Engineer: The target is a bacterial DUF4440 domain-containing protein: MSESFSLPTEPEGVVASLVERFNSGEVSAMMALYEPDAVMIAKDGRTVTDHAEIAALLERDLKYGLPLEAKARHVFVAGDIAQIVLDWSIDGTGPDGEHVHLGGSASDVARRGADGLWRYVIDNALGTAVRQPA

The starting minibinder is: EVRIRKLPNESALSLFLVVPKDKLPEYKKEAKKMAEEYFEEYKKEKGKDGKLKGNMNIYEFTDDDIPKGYVEVVVRIDIKEEEEN

A model of the two together, with the target as the first chain:
């Protein structure tokens, strides 16, 4: 039986949903929080539209088996659109004994669907620290 | 030495390697073989030979978390149950 997480009914619930899905260790749980047309912004500024590649990017952070800490700093709502500014970190000792220190301030966009549930549309984990493509 | 890590999920199998940049083509070839073997073993373990199809994608990442002169290679096989008939 695969784990199932409810989608948030309020925009303020998106970060908590992200955290619980990440901490399940299952990339499919995280992908279920994304709209089918959602994009992720890679560290080099590239817009990633391929969901297989988005999953691979998420797995690079999941592979350590360490918890995600995240806290929404701001949730700005305009109708069915929410801009979410959050601080996140993954910190600890990985499975091979490596020291892991990942984190940033994300600038994300979520949207309320026709079903009243909120999903990611843009996942920009580095926010203003993201770099332009060469 | 190359560090290798596997991450099996219900919908995909992923293999992670951090390798020297100057040996990247060699290691990508090895990683593909390893991923194919991993998928074949997964199919046998699940008792679903012939019902599961895999779509392989290979990604290369360089960022602040990867040591200079190295690349992280991710080989991801997306697993689907084949449609009957």
């Amino acid at each position: 039986m695969s784990e199932s997480f409810s989608l948030p009914t309020e925009p303020e619930g998106v970060v908590a949903s992200l955290v619980e899905r990440f901490n399940s260790g299952e990339v499919s749980a995280m992908m279920a929080l994304y709209e089918p047309d959602a994009v992720m912004i890679a560290k080099d500024g590239r817009t990633v539209t391929d969901h297989a590649e988005i999953a691979a990017l998420l797995e690079r952070d999941l592979k350590y088996g360490l918890p995600l800490e995240a806290k929404a700093r701001h949730v700005f709502v305009a109708g069915d659109i929410a801009q979410i500014v959050l601080d996140w970190s993954i910190d600890g000792t990985g499975p091979d004994g490596e020291h892991v220190h990942l984190g940033g301030s994300a600038s994300d966009v979520a949207r309320r669907g026709a079903d009243g549930l909120w999903r990611y549309v843009i996942d920009n984990a580095l926010g203003t620290a993201v770099r332009q493509p060469a | 030495e190359v560090r290798i890590r596997k991450l099996p999920n219900e919908s995909a199998l992923s293999l992670f390697l951090v390798v020297p940049k100057d040996k990247l083509p060699e290691y990508k070839k090895e990683a593909k073989k390893m991923a194919e073997e991993y998928f074949e073993e997964y199919k046998k373990e699940k008792g679903k030979d012939g019902k599961l199809k895999g779509n392989m994608n290979i990604y290369e990442f360089t960022d602040d978390d990867i040591p200079k002169g190295y690349v992280e290679v991710v080989v991801r096989i997306d697993i689907k149950e084949e449609e009957e008939n």

Analyst: All structures and binding changes here are computed predictions, not experimental observations.

Engineer: What does E10A/F16Y do to the binder?

Analyst: It comes out behind the start in the prediction, with no reliable placement on the target. Binder loop residue E10 only grazes target S2 and E26, while F16, on strand 2, rests against target E59, R60 and K63. A hydroxyl may suit that spot poorly, but the swaps aren't tested separately.

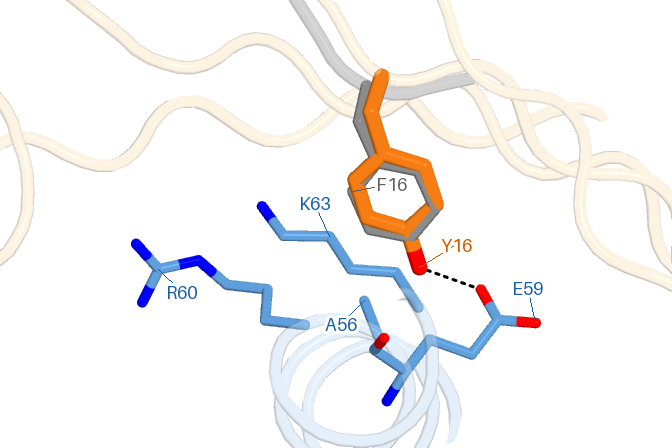
Binder swap F16Y beside target A56, E59, R60 and K63, with the old side chain gray, the new one orange and target residues blue. The close-ups each come from a single predicted structure, whose polar contacts are dashed; the text counts only contacts that most of the models share.

Engineer: And E10R/F16K, at the same positions?

Analyst: That falls far behind in the prediction, and its binding position is uncertain. The loop charge reverses, and a flexible cation replaces the ring near target R60 and K63. Lost packing and charge repulsion are both plausible costs.

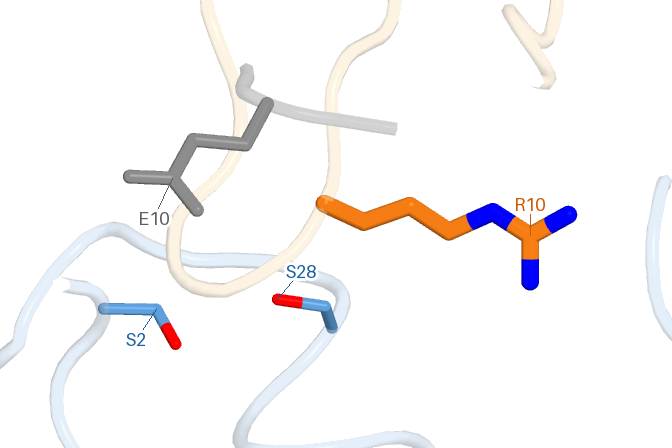
Binder swap E10R, overlaid on the earlier pose, near target S2 and S28.

Engineer: How about A12Q/F61L?

Analyst: The prediction puts it far behind, without a dependable pose. A12, on binder strand 2, hardly reaches target E59, but F61, on strand 3, lies against target L57 and R60. Leucine may cover that patch less well than a ring, though glutamine could also contribute.

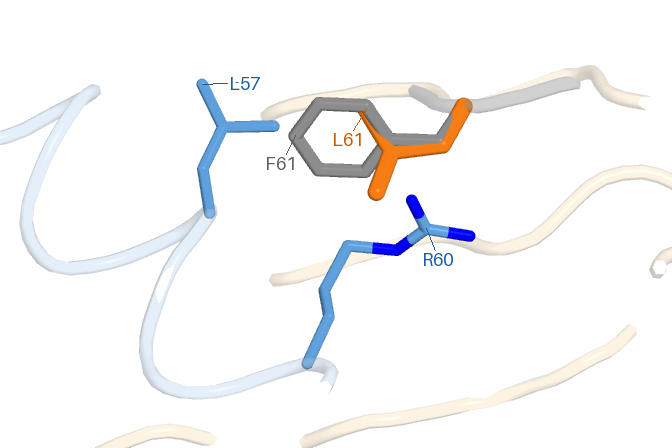
Binder swap F61L, overlaid on the earlier pose, with target L57 and R60.

Engineer: What about Y59F alone?

Analyst: It comes out far behind in the prediction and has no settled pose. Y59, on binder strand 3, contacts target A52, E53 and A56 and hydrogen-bonds to the E53 backbone. Phenylalanine lacks only the hydroxyl, so the starting design appears to depend on that group.

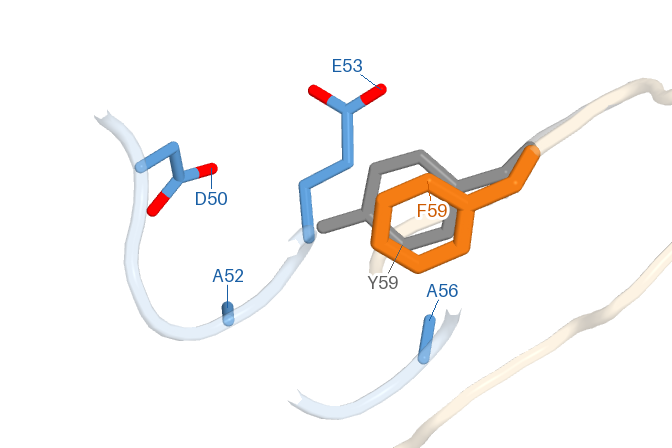
Binder swap Y59F, superimposed on the earlier pose, with target D50, A52, E53 and A56.

Engineer: What happens with F16D/D63I?

Analyst: It lands far behind in the prediction, with no trustworthy placement. The binder gives up the F16 ring and the charge of loop residue D63, which touches target K43 and forms a salt bridge with target R60. Either loss could matter.

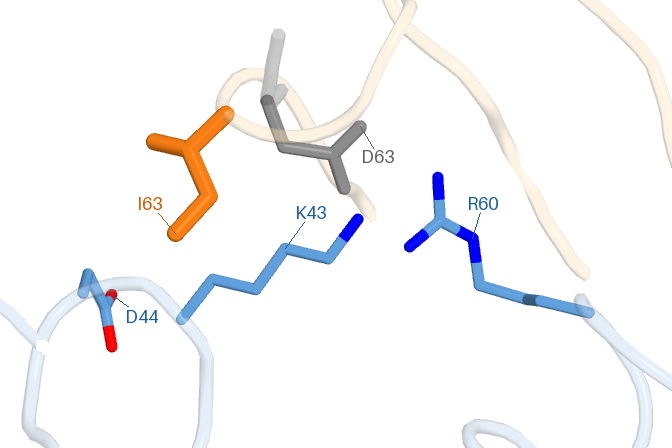
Binder swap D63I, overlaid on the earlier pose, near target K43, D44 and R60.

Engineer: And Y38W?

Analyst: This variant comes out ahead in the prediction and becomes the current lead. Position 38, in binder helix 1, makes no lasting target contact with either ring. Elsewhere, binder Y59 gains a hydrogen bond to target D50, and binder R3 loses its salt bridge to target D96. The contacts don't clearly explain the gain.

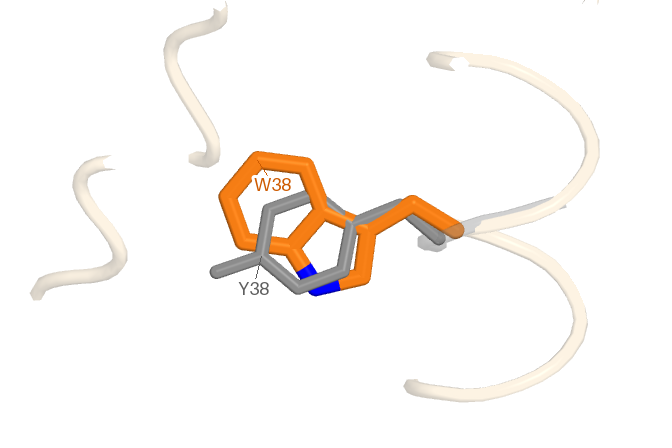
Binder swap Y38W, with no target residue near enough to draw.

Engineer: How does F61V/I66E fare on that background?

Analyst: Far behind the current lead in the prediction, and its pose is unresolved. Binder loop residue I66 only brushes target R60. Short, branched valine probably cannot replace the F61 ring against target L57 and R60, which would fit the leucine variant, although both carry a second swap.

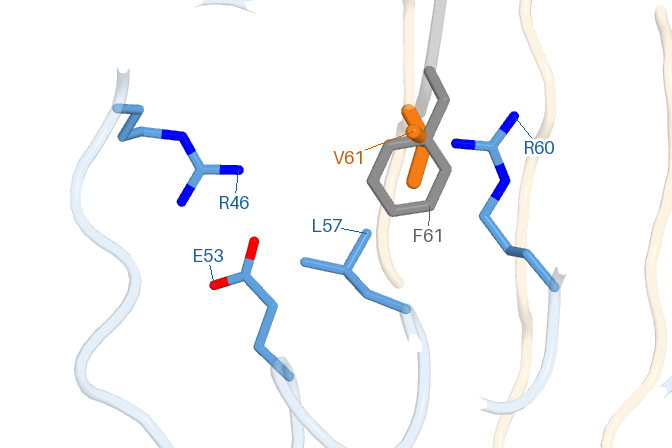
Binder swap F61V with target R46, E53, L57 and R60.

Engineer: What does S14N do?

Analyst: It drops far behind in the prediction, leaving no convincing pose. S14, on binder strand 2, hydrogen-bonds to target E59. Asparagine can also donate a hydrogen bond, so its greater size or different geometry may be the problem.

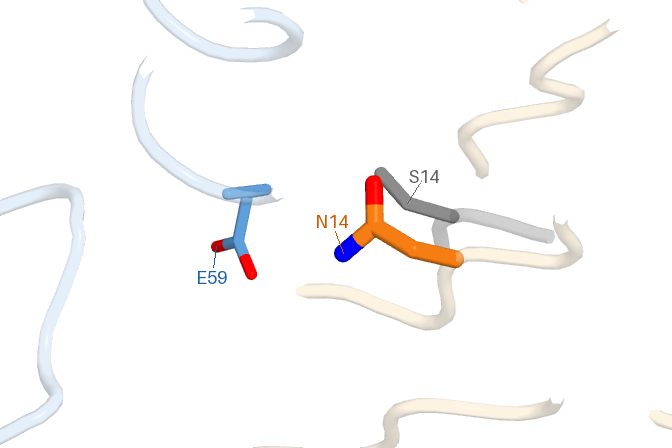
Binder swap S14N beside target E59.

Engineer: And L7A/D63Y?

Analyst: The prediction leaves it far behind and cannot place it reliably. Alanine trims L7, on binder strand 1, which leans on target E59 and K63. Tyrosine removes the charge that pairs binder D63 with target R60. Their separate costs are unknown.

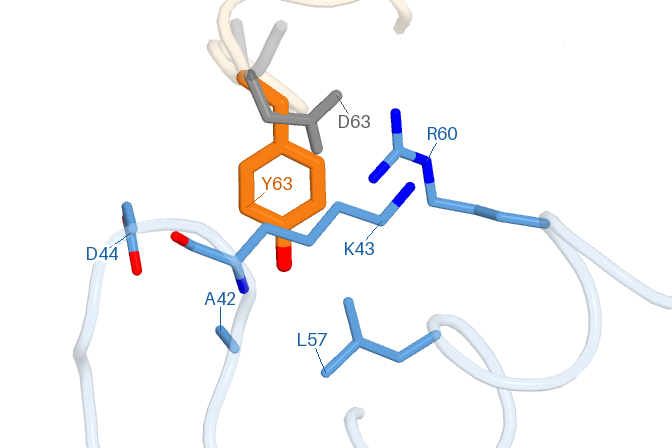
Binder swap D63Y, superimposed on the earlier pose, with target A42, K43, D44, L57 and R60.

Engineer: What about D65Q/R76Y?

Analyst: It comes out ahead in the prediction, and both swaps join the current lead. In the binder loop, Q65 trades a salt bridge with target K43 for a hydrogen bond and reaches target L102. On strand 4, Y76 gives up arginine's salt bridge to target E59 but extends the packing from target A56 and E59 to A52 and A55. Those small alanines plausibly offer a flat bed for a ring.

Binder D64 also gains a salt bridge to target K43, while binder N9 and S14 settle against target E26 and E59, respectively. Neither swap can take sole credit.

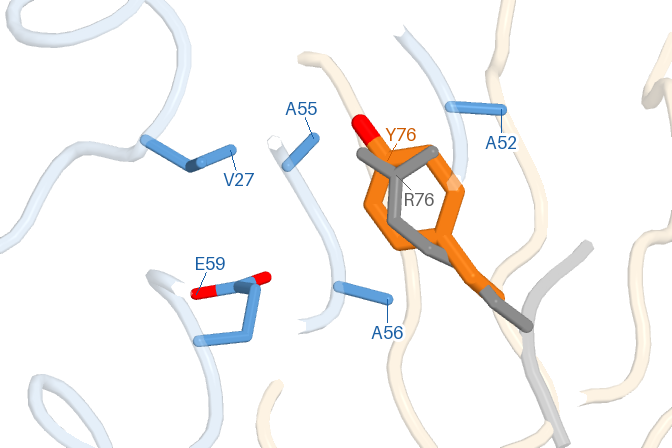
Binder swap R76Y with target V27, A52, A55, A56 and E59.

Engineer: How does D63P/D64E compare?

Analyst: It trails far behind in the prediction, with no clear binding position. These binder loop aspartates pair with target R60 and K43, respectively. Proline removes a charge and constrains the backbone, while glutamate pushes the other charge outward, so the loop may no longer match its partners.

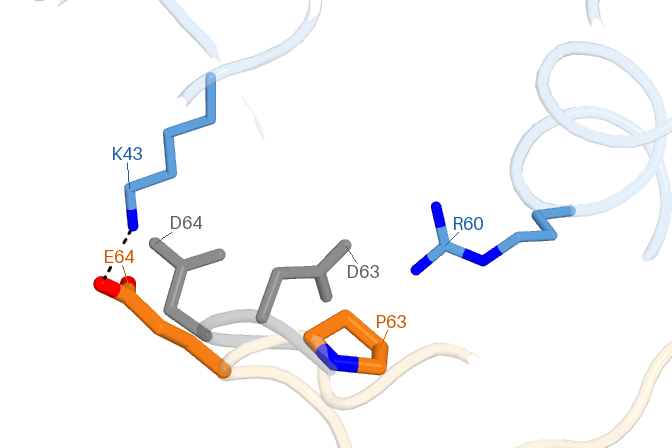
Binder swaps D63P/D64E near target K43 and R60.

Engineer: And E10D/D63E?

Analyst: Far behind in the prediction, although both charges are preserved. In the current lead, binder E10 contacts target M1, S2 and E26. D10 has a hydrogen bond to S2 but loses the packing and stays near E26's like charge. Binder E63 merely skims target R60, without the salt bridge or the K43 contact. Binder R5 also loses salt bridges to target D96 and E98. Side-chain length seems to matter alongside charge.

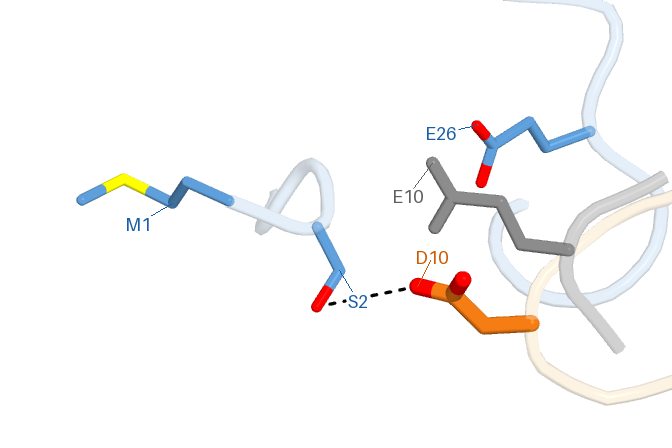
Binder swap E10D with target M1, S2 and E26.

Engineer: What happens with N9R/Y59F?

Analyst: The pair moves ahead in the prediction and is carried forward. On binder strand 1, N9 touches target E26, whereas R9 hydrogen-bonds to the backbone of target G25 and lies along target E59, forming a salt bridge. Binder F59 still covers target A52, E53 and A56 but loses the hydrogen bonds to D50 and E53. Binder S14's hydrogen bond and L7's contact with target E59 also go, as does binder E10's packing with target S2.

Since Y59F alone falls far behind on the starting design, R9 or the swaps kept since then probably make the hydroxyl dispensable.

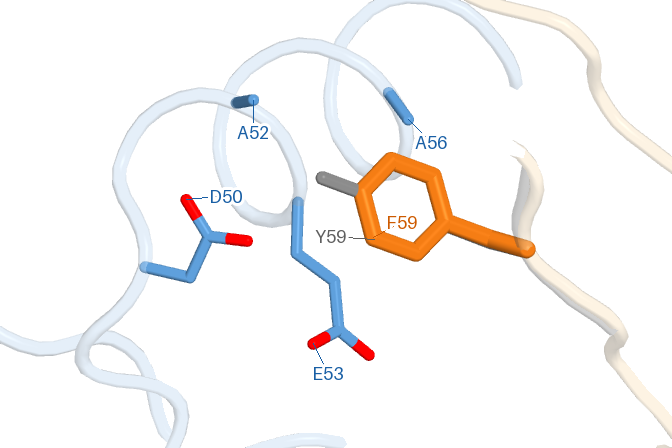
Binder swap Y59F beside target D50, A52, E53 and A56.

Engineer: How about L7E/Y76L?

Analyst: That comes out behind the current lead in the prediction. Binder E7 keeps leucine's contact with target K63, but L76 reaches only target A55, where tyrosine also covers A52. Binder S14 regains its hold on target E59, and binder R5 meets target P95. Reduced coverage of the alanines or the new charge may outweigh those gains.

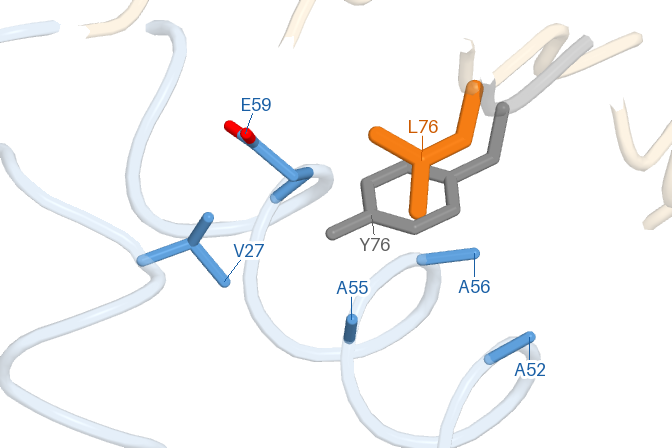
Binder swap Y76L with target V27, A52, A55, A56 and E59.

Engineer: And D63W/V74W?

Analyst: The prediction ranks it far behind. Binder W63 spreads over target R60, Y64 and L102 but forfeits the salt bridge. On strand 4, W74 touches target A56 and E59 in place of valine's contact with R60. Other contacts appear, but binder R9 and F16 stop packing against target E59, and binder R5 against target K63. The bulky rings may be displacing more useful interactions.

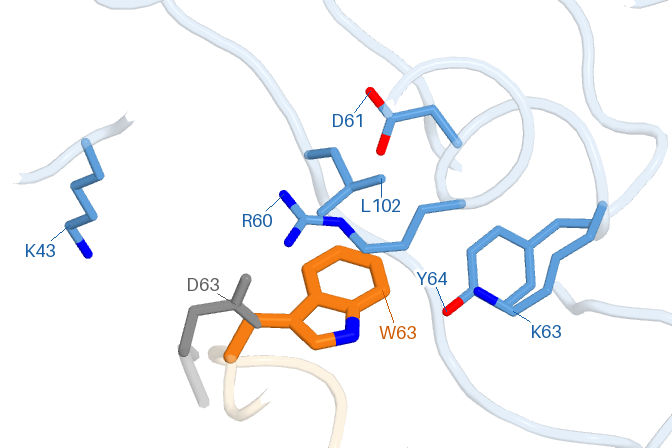
Binder swap D63W among target K43, R60, D61, K63, Y64 and L102.

Engineer: What does S11N/F61Y do?

Analyst: It comes out ahead in the prediction, and both swaps are kept. Binder loop residue S11 scarcely meets target S28, and N11 has no persistent contact. Binder Y61 preserves the ring's packing against target L57 and R60 and adds a hydrogen bond to target E53. That is a plausible source of the gain, though no variant isolates it. Elsewhere, binder R5 picks up target P95, and binder N57 leaves target A52.

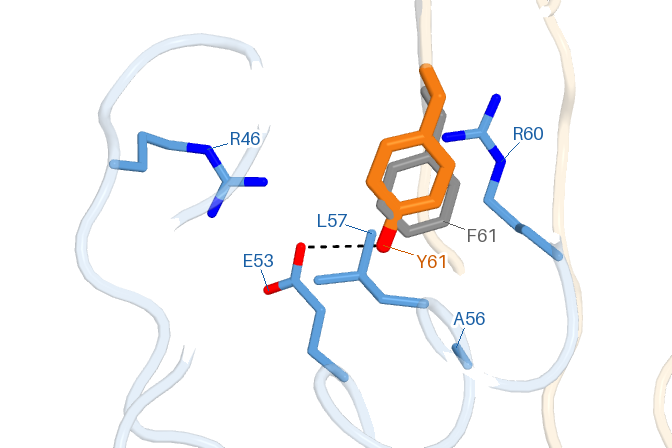
Binder swap F61Y with target R46, E53, A56, L57 and R60.

Engineer: Which design is best overall?

Analyst: The one carrying N9R/S11N/Y38W/Y59F/F61Y/D65Q/R76Y. It comes out far ahead of the start in the prediction, with a confidently modelled interface.

Its sequence is: EVRIRKLPRENALSLFLVVPKDKLPEYKKEAKKMAEEWFEEYKKEKGKDGKLKGNMNIFEYTDDQIPKGYVEVVVYIDIKEEEEN

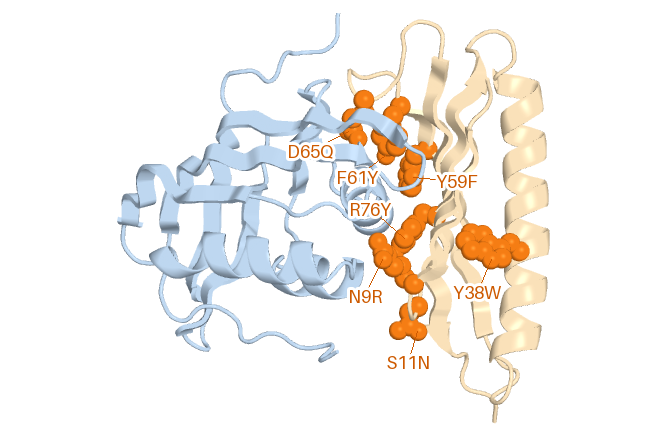
The final complex, with the target pale blue, the binder pale orange and side chains that differ from the start as orange spheres.

Engineer: So what does this target want from a binder?

Analyst: The predictions favor aromatic rings across the target's helical surface from A52 to K63. Binder F16 lies against E59, R60 and K63, binder F59 and Y76 cover the alanines, and binder Y61 covers L57 and R60 while hydrogen-bonding to E53.

Around those rings, they favor complementary polar groups: binder R9 for target E59, binder R5 for target D96, and binder D63, D64 and E72 for the target's basic K43, R60 and K63. Neutral glutamine is accommodated at binder position 65.

They disfavor asparagine in place of the small S14. Variants that replace F16, put aliphatic residues at binder position 61 or 76, or change D63, even to glutamate, also fall behind, though each carries another swap. The hydroxyl at binder position 59 appears safe to drop only with support from other changes.